Student: The target is a beta-N-acetylhexosaminidase from Sphingobacteriaceae, and the surface the binder covers is one loop with the strands beside it. The loop mixes acidic residues with leucines, while the strands add positive charge. The binder is a 66-residue helical minibinder.
Target sequence: MGSSNKVEFTVLPRVLALSEIAWTQPEKKNWKNFSEQRAANQLAKLDQTNTFYRVPEVYGITDTTVYASEYTIRGLKPSVEGAKIYYTLDNYDPSELDLEYTGPVKITVPNSKERVFKAVVVTPSGKRSNYIRVNIINTKK
Starting binder sequence: SSPLLNKIEKIIKMALSIASKQGDKEMMKIANFLLYIAKKTKSEEILFRIKRTAKIILERLRRMAQ

Tutor: In the target's loop, D90, D93, E96 and D98 carry negative charge, and L89, L97 and L99 are greasy. K113 and R115 lie on a neighboring strand. The binder meets them mostly with helices 1 and 3. Keep in mind that every structure and binding outcome here is computed, read from a structure prediction model's view of the interface, and none is measured. Whether any design really binds is unknown.

Student: The first candidate is R60S. Binder R60 sits in helix 3 and has no steady target contact. Does the variant retain, exceed or fall short of the running best's predicted binding?

Tutor: It is predicted to fall short, so the running best stays as it was. The model doesn't settle on a placement for S60. Serine is shorter and uncharged, but since R60 touched nothing steadily, the contacts don't explain the drop.

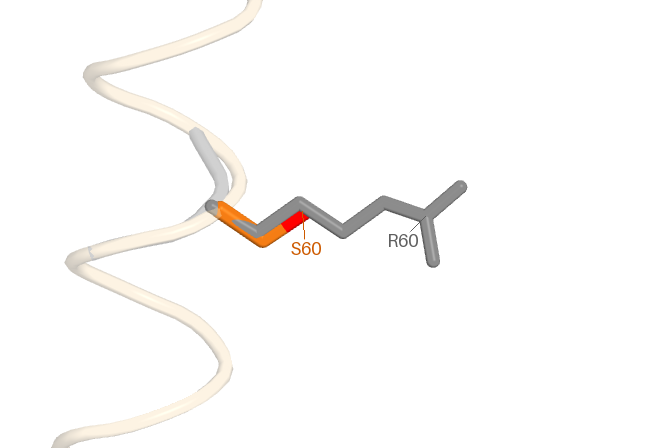
Close-up of R60S on the earlier design's pose, with the old side chain gray, the new one orange and any target residues blue, though none is close enough to be drawn. Only one of the repeated predictions is pictured each time, with dashes for its possible hydrogen bonds; the description keeps to bonds found in a majority of the models.

Student: Next is I11T/I18L/I50T. In helix 1, I11 rests on target L97, while I18 in the same helix and I50 in helix 3 have no steady target contact. Is this expected to enhance or reduce affinity?

Tutor: Expected to reduce it, and the running best is unchanged. None of the three new residues gets a reliable placement. One likely factor is that threonine is smaller and more polar than isoleucine, so it suits greasy L97 less well. With three substitutions together, the blame can't be assigned.

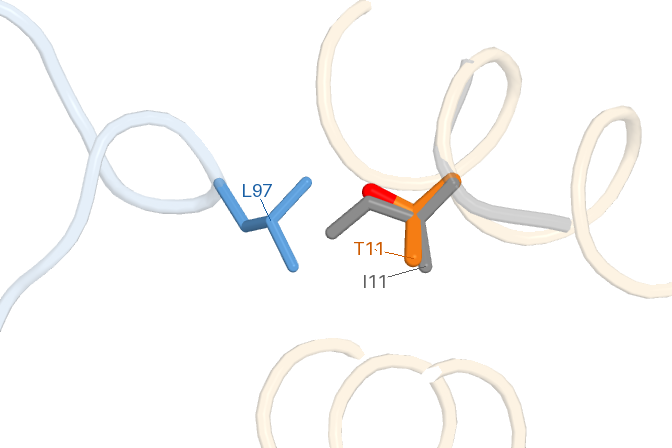
Close-up of I11T on the earlier design's pose, with target L97.

Student: Now K7R alone. K7, in helix 1, lies against target L97 and D98, and its side chain hydrogen-bonds to the backbone of E96 and D98. Is this variant a predicted improvement?

Tutor: No, it's predicted to be on par, and the running best keeps K7. R7 still reaches the backbone of D98 but loses the bond to E96, while adding contact with L99. Elsewhere, binder E44 and E45 gain salt bridges with target R115. Arginine is also long and positively charged, which probably explains why so little changes overall.

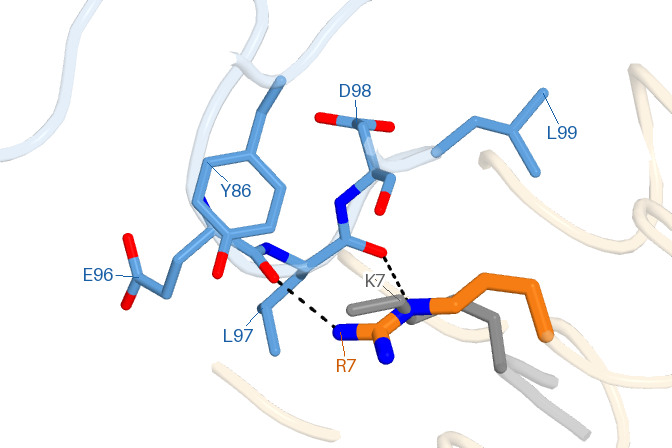
Close-up of K7R, with target Y86, E96, L97, D98 and L99.

Student: The next candidate is P3V/K55L/E59Q. P3, in helix 1, only grazes L99. In helix 3, K55 pairs with D98, hydrogen-bonds to the backbone of D93 and lies along L97 and D98, while E59 rests on L97. Is the combination likely to make the binder stickier?

Tutor: No, it's predicted to be less sticky, and it isn't carried forward. The model has no dependable position for V3, L55 or Q59. Leucine can't replace lysine's charge opposite D98, which is a plausible cause, but the trial doesn't isolate it.

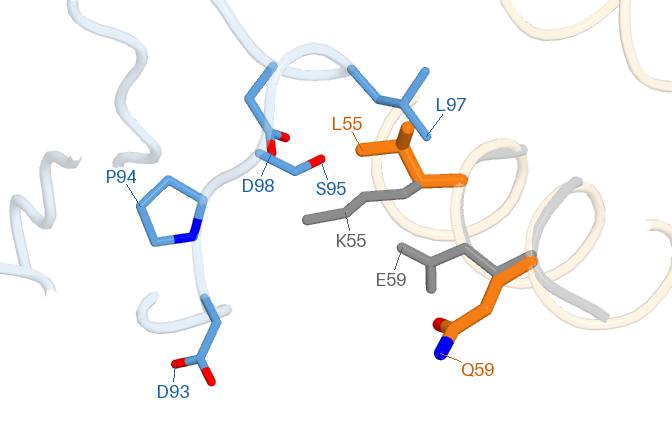
Close-up of K55L/E59Q on the earlier design's pose, with target D93, P94, S95, L97 and D98.

Student: Then K55M/L58A/E59D, all in helix 3. K55 has the contacts we just described, and L58 and E59 both rest on L97. True or false: this is predicted to be a weaker binder?

Tutor: True, it's predicted to be weaker, so the running best stands. The new side chains have no trustworthy placement. Methionine, like leucine, lacks the charge to pair with D98, and alanine offers L97 less greasy surface than leucine. Either could contribute, and so could E59D.

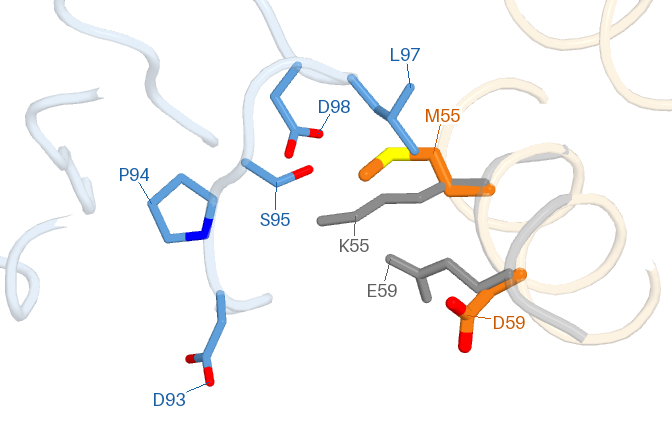
Close-up of K55M/E59D on the earlier design's pose, with target D93, P94, S95, L97 and D98.

Student: F48N/E59D/R62Q also stays within helix 3. F48 covers target L89 and L99, E59 rests on L97, and R62 only brushes E96 and L97. What is this predicted to do to the strength of the complex?

Tutor: It's predicted to weaken it, and the running best is kept. N48, D59 and Q62 all lack a confident position. Replacing a large aromatic ring with a small polar side chain probably suits L89 and L99 poorly, though the other two substitutions share the suspicion.

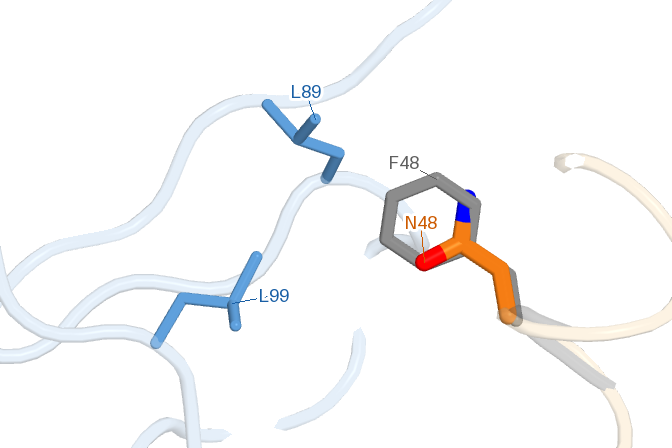
Close-up of F48N on the earlier design's pose, with target L89 and L99.

Student: Next, L4G/L58M. L4, in helix 1, just grazes L99, and L58, in helix 3, rests on L97. Does this retain, exceed or fall short of the running best's predicted binding?

Tutor: It's predicted to fall short, and nothing carries over. Neither new residue is placed reliably. Methionine is still greasy, so L4G may matter more: glycine has no side chain and tends to loosen helices. The pair was never separated, so that remains a guess.

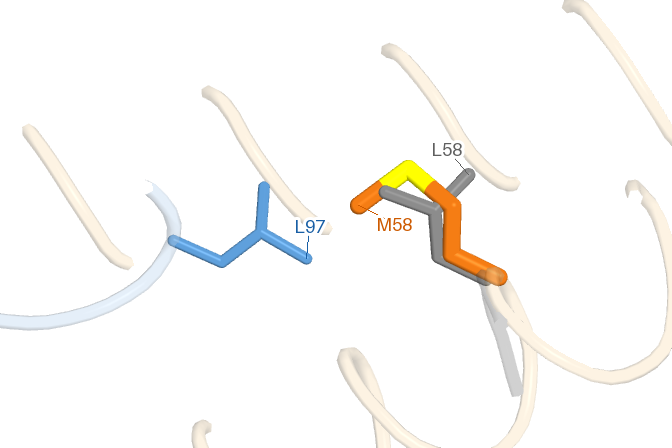
Close-up of L58M on the earlier design's pose, with target L97.

Student: K29R/K40R/I56A comes next. K29 and K40 are in helix 2 and I56 is in helix 3, and none has a steady target contact. Is it expected to enhance or reduce affinity?

Tutor: Expected to enhance it, so all three substitutions join the running best. The new residues still don't touch the target steadily. Instead, E44 gains a salt bridge with R115, and F48 now also reaches D90. The contacts don't show how the substitutions cause this, or which one matters.

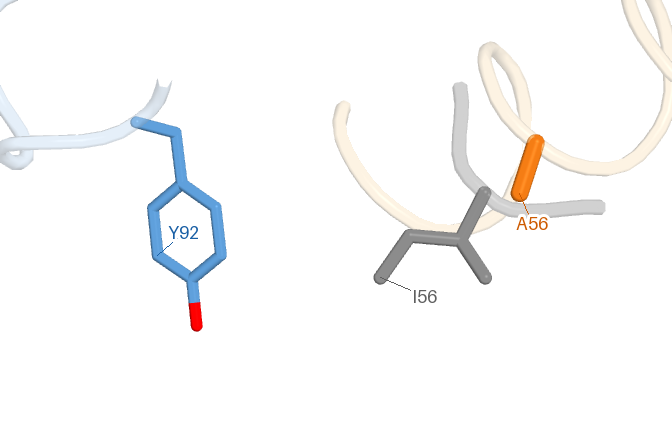
Close-up of I56A, with target Y92.

Student: Now R52E alone. R52, in helix 3, forms a salt bridge with target D90 and lies against Y92. Is this a predicted improvement?

Tutor: No, it's a large predicted step backward, and R52 stays. E52 has no convincing placement. The likely reason is charge: glutamate puts a negative group where a positive one was pairing with D90, so attraction gives way to repulsion.

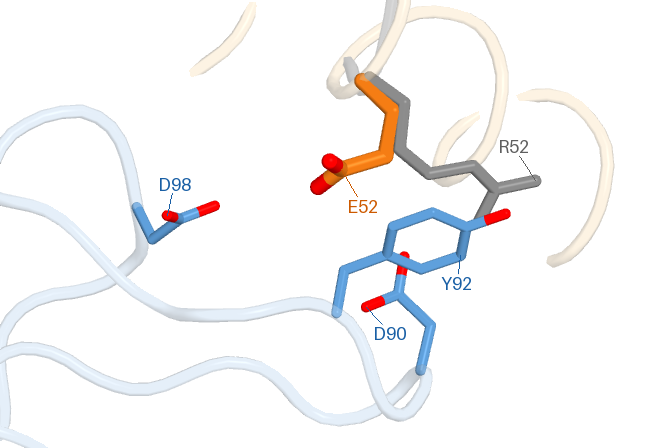
Close-up of R52E on the earlier design's pose, with target D90, Y92 and D98.

Student: K7R/K51E/K55F changes three lysines. K7 and K55 hold the loop around L97 and D98, as before, and K51, in helix 3, forms a salt bridge with D98. Is this likely to make the binder stickier?

Tutor: No, it's predicted to be much less sticky, and the running best is unchanged. All three replacements lack a settled pose. K7R was neutral by itself in the earlier background, so suspicion falls on the other two, which together remove two positive charges near D98 and add a negative one.

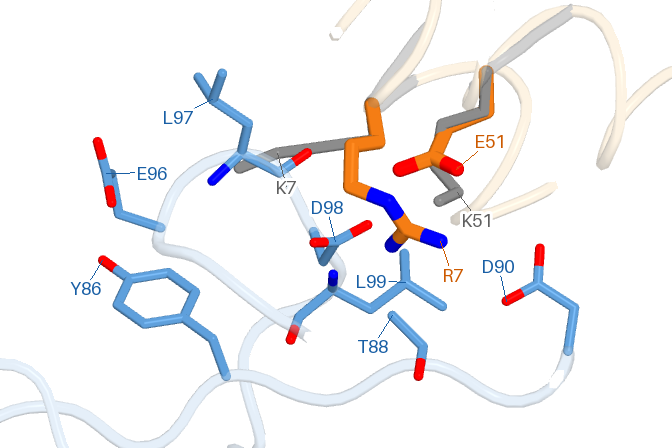
Close-up of K7R/K51E on the earlier design's pose, with target Y86, T88, D90, E96, L97, D98 and L99.

Student: I11Y goes back to the helix 1 residue that rests on L97. True or false: it's predicted to be a weaker binder?

Tutor: True, and by a large margin, so I11 stays. Y11 finds no firm position. Tyrosine is bulkier than isoleucine and carries a polar hydroxyl, so it probably doesn't fit the space beside L97.

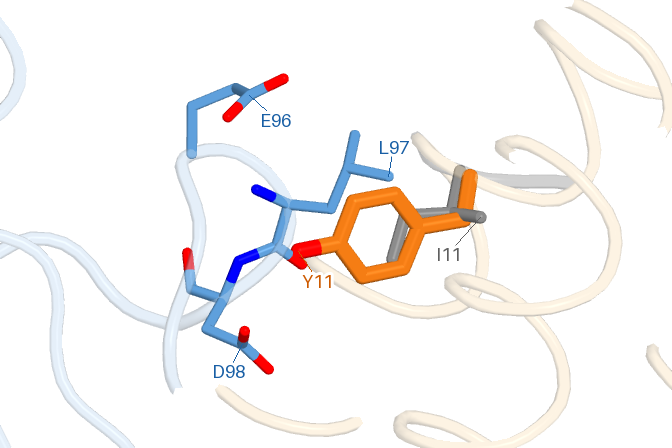
Close-up of I11Y on the earlier design's pose, with target E96, L97 and D98.

Student: Next is L4Y/K7G/R52I. L4 grazes L99, K7 holds L97 and the loop backbone, and R52 pairs with D90 and lies on Y92. What is this predicted to do to the complex?

Tutor: It's predicted to weaken it greatly, and the running best stands. None of the new residues is placed with confidence. Two positively charged side chains disappear from an acidic surface, which is probably costly, but the trial can't divide the loss among the three.

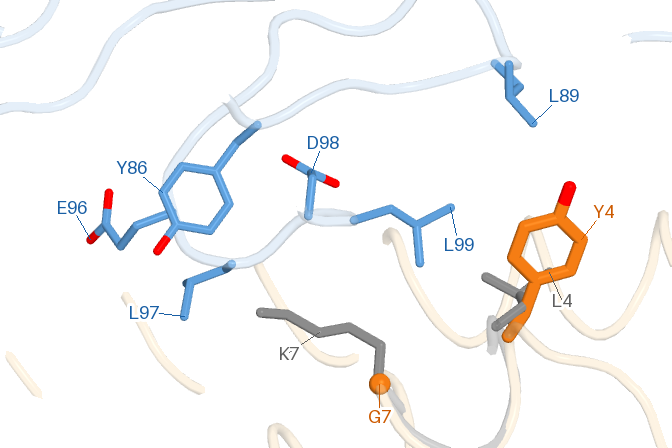
Close-up of L4Y/K7G on the earlier design's pose, with target Y86, L89, E96, L97, D98 and L99.

Student: Now E45D alone. E45, in helix 3, has no steady target contact in the running best. Does the variant retain, exceed or fall short of its predicted binding?

Tutor: It's predicted to exceed it, so D45 is carried forward. D45 forms a salt bridge with R115, and F48 also comes to rest on R115. There are losses too: K55's bond to the backbone of D93 and a salt bridge between R62 and E96. The charge is the same but the side chain is shorter, which may simply suit the distance to R115 better.

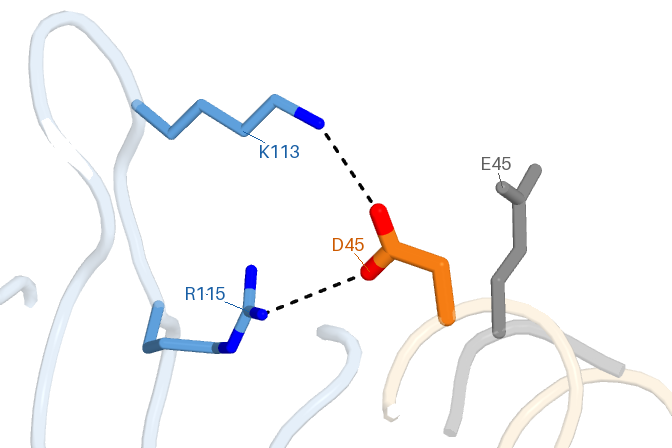
Close-up of E45D, with target K113 and R115.

Student: K42D/R49A follows. K42 is in a loop and R49 in helix 3, and neither touches the target steadily. Is it expected to enhance or reduce affinity?

Tutor: Expected to enhance it, and both substitutions join the running best. D42 and A49 still make no steady contact, though K55 regains its bond to the backbone of D93. Less positive charge on the binder might ease repulsion from K113 and R115, but the contacts don't establish that.

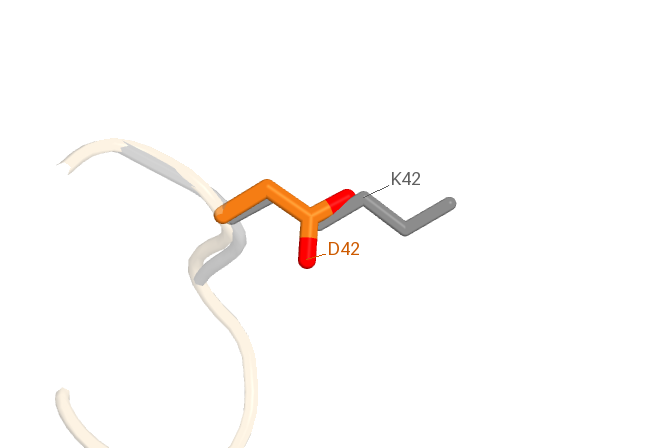
Close-up of K42D, with no target residue close enough to be drawn.

Student: The next candidate is K7W/F48H/R52Q. K7 now touches L99 as well as L97 and D98, F48 covers L89, D90 and R115, and R52 still pairs with D90 and rests on Y92. Is it a predicted improvement?

Tutor: No, it's a large predicted step backward, and it's dropped. The model can't place W7, H48 or Q52 with confidence. Tryptophan and glutamine both give up a positive charge that faced this acidic loop, a likely part of the loss, while the share due to F48H is unknown.

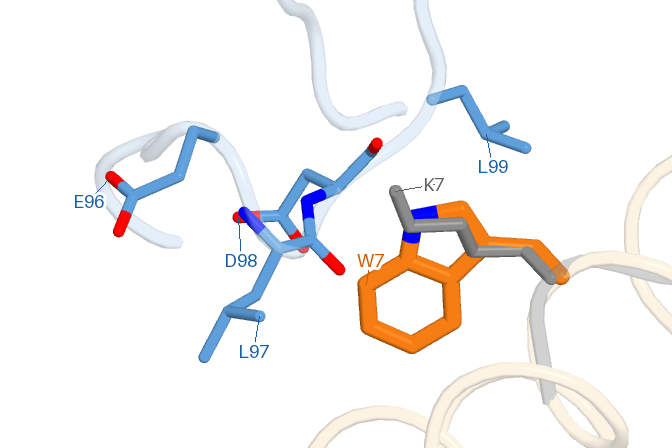
Close-up of K7W on the earlier design's pose, with target E96, L97, D98 and L99.

Student: Then I11L/I30R/L58Y. I11 and L58 both rest on L97, while I30, in helix 2, has no steady target contact. Is this likely to make the binder stickier?

Tutor: Yes, it's predicted to be stickier, and it becomes the running best. L11 and Y58 both keep contact with L97, and R30 still touches nothing steadily. K7 loses its bond to the backbone of E96, and K55 its bond to that of D93. Leucine stays greasy, and tyrosine offers a broad aromatic ring, so both plausibly suit L97, but the gain belongs to the trio.

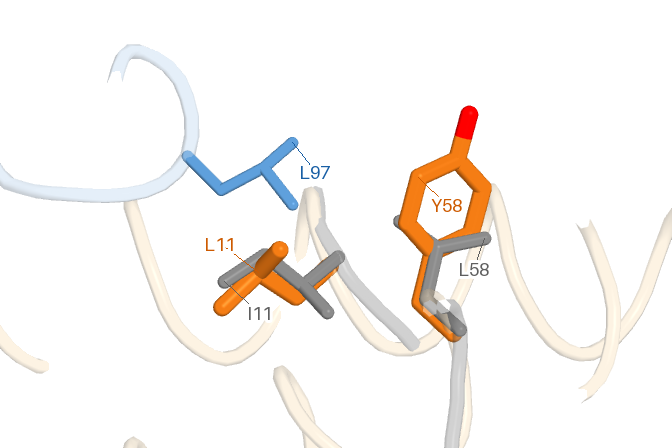
Close-up of I11L/L58Y, with target L97.

Student: So which design comes out best overall?

Tutor: This last one, with a large predicted gain over the starting design.
Final binder sequence: SSPLLNKIEKLIKMALSIASKQGDKEMMRRANFLLYIAKRTDSEDILFAIKRTAKAIYERLRRMAQ

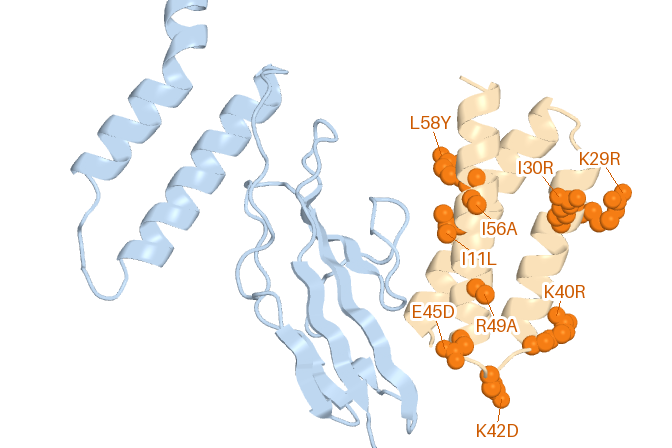
The whole final complex, with the target pale blue, the binder pale orange and the side chains that differ from the start shown as orange spheres.

Student: What does this target want from a binder, then?

Tutor: The predictions favor positive charge facing the acidic loop. R52 opposite D90 has the clearest support, since R52E alone is very costly. K51 and K55 opposite D98 look important too, though they changed only in groups. At position 7, lysine and arginine are about equal, while glycine and tryptophan appear only in groups that fare far worse.

L97 wants greasy neighbors. Position 11 favors isoleucine or leucine over tyrosine, and probably over threonine. Position 58 accepts leucine or tyrosine, while alanine and methionine appear only in weaker groups. F48 is best left aromatic and greasy, and E59 left alone, though both were tested only in combinations.

Toward K113 and R115, the predictions favor acids at positions 44 and 45, with aspartate better than glutamate at 45. Avoid negative charge facing D90 or D98, and don't assume that a residue without contacts is free to change: R60S alone is predicted to hurt.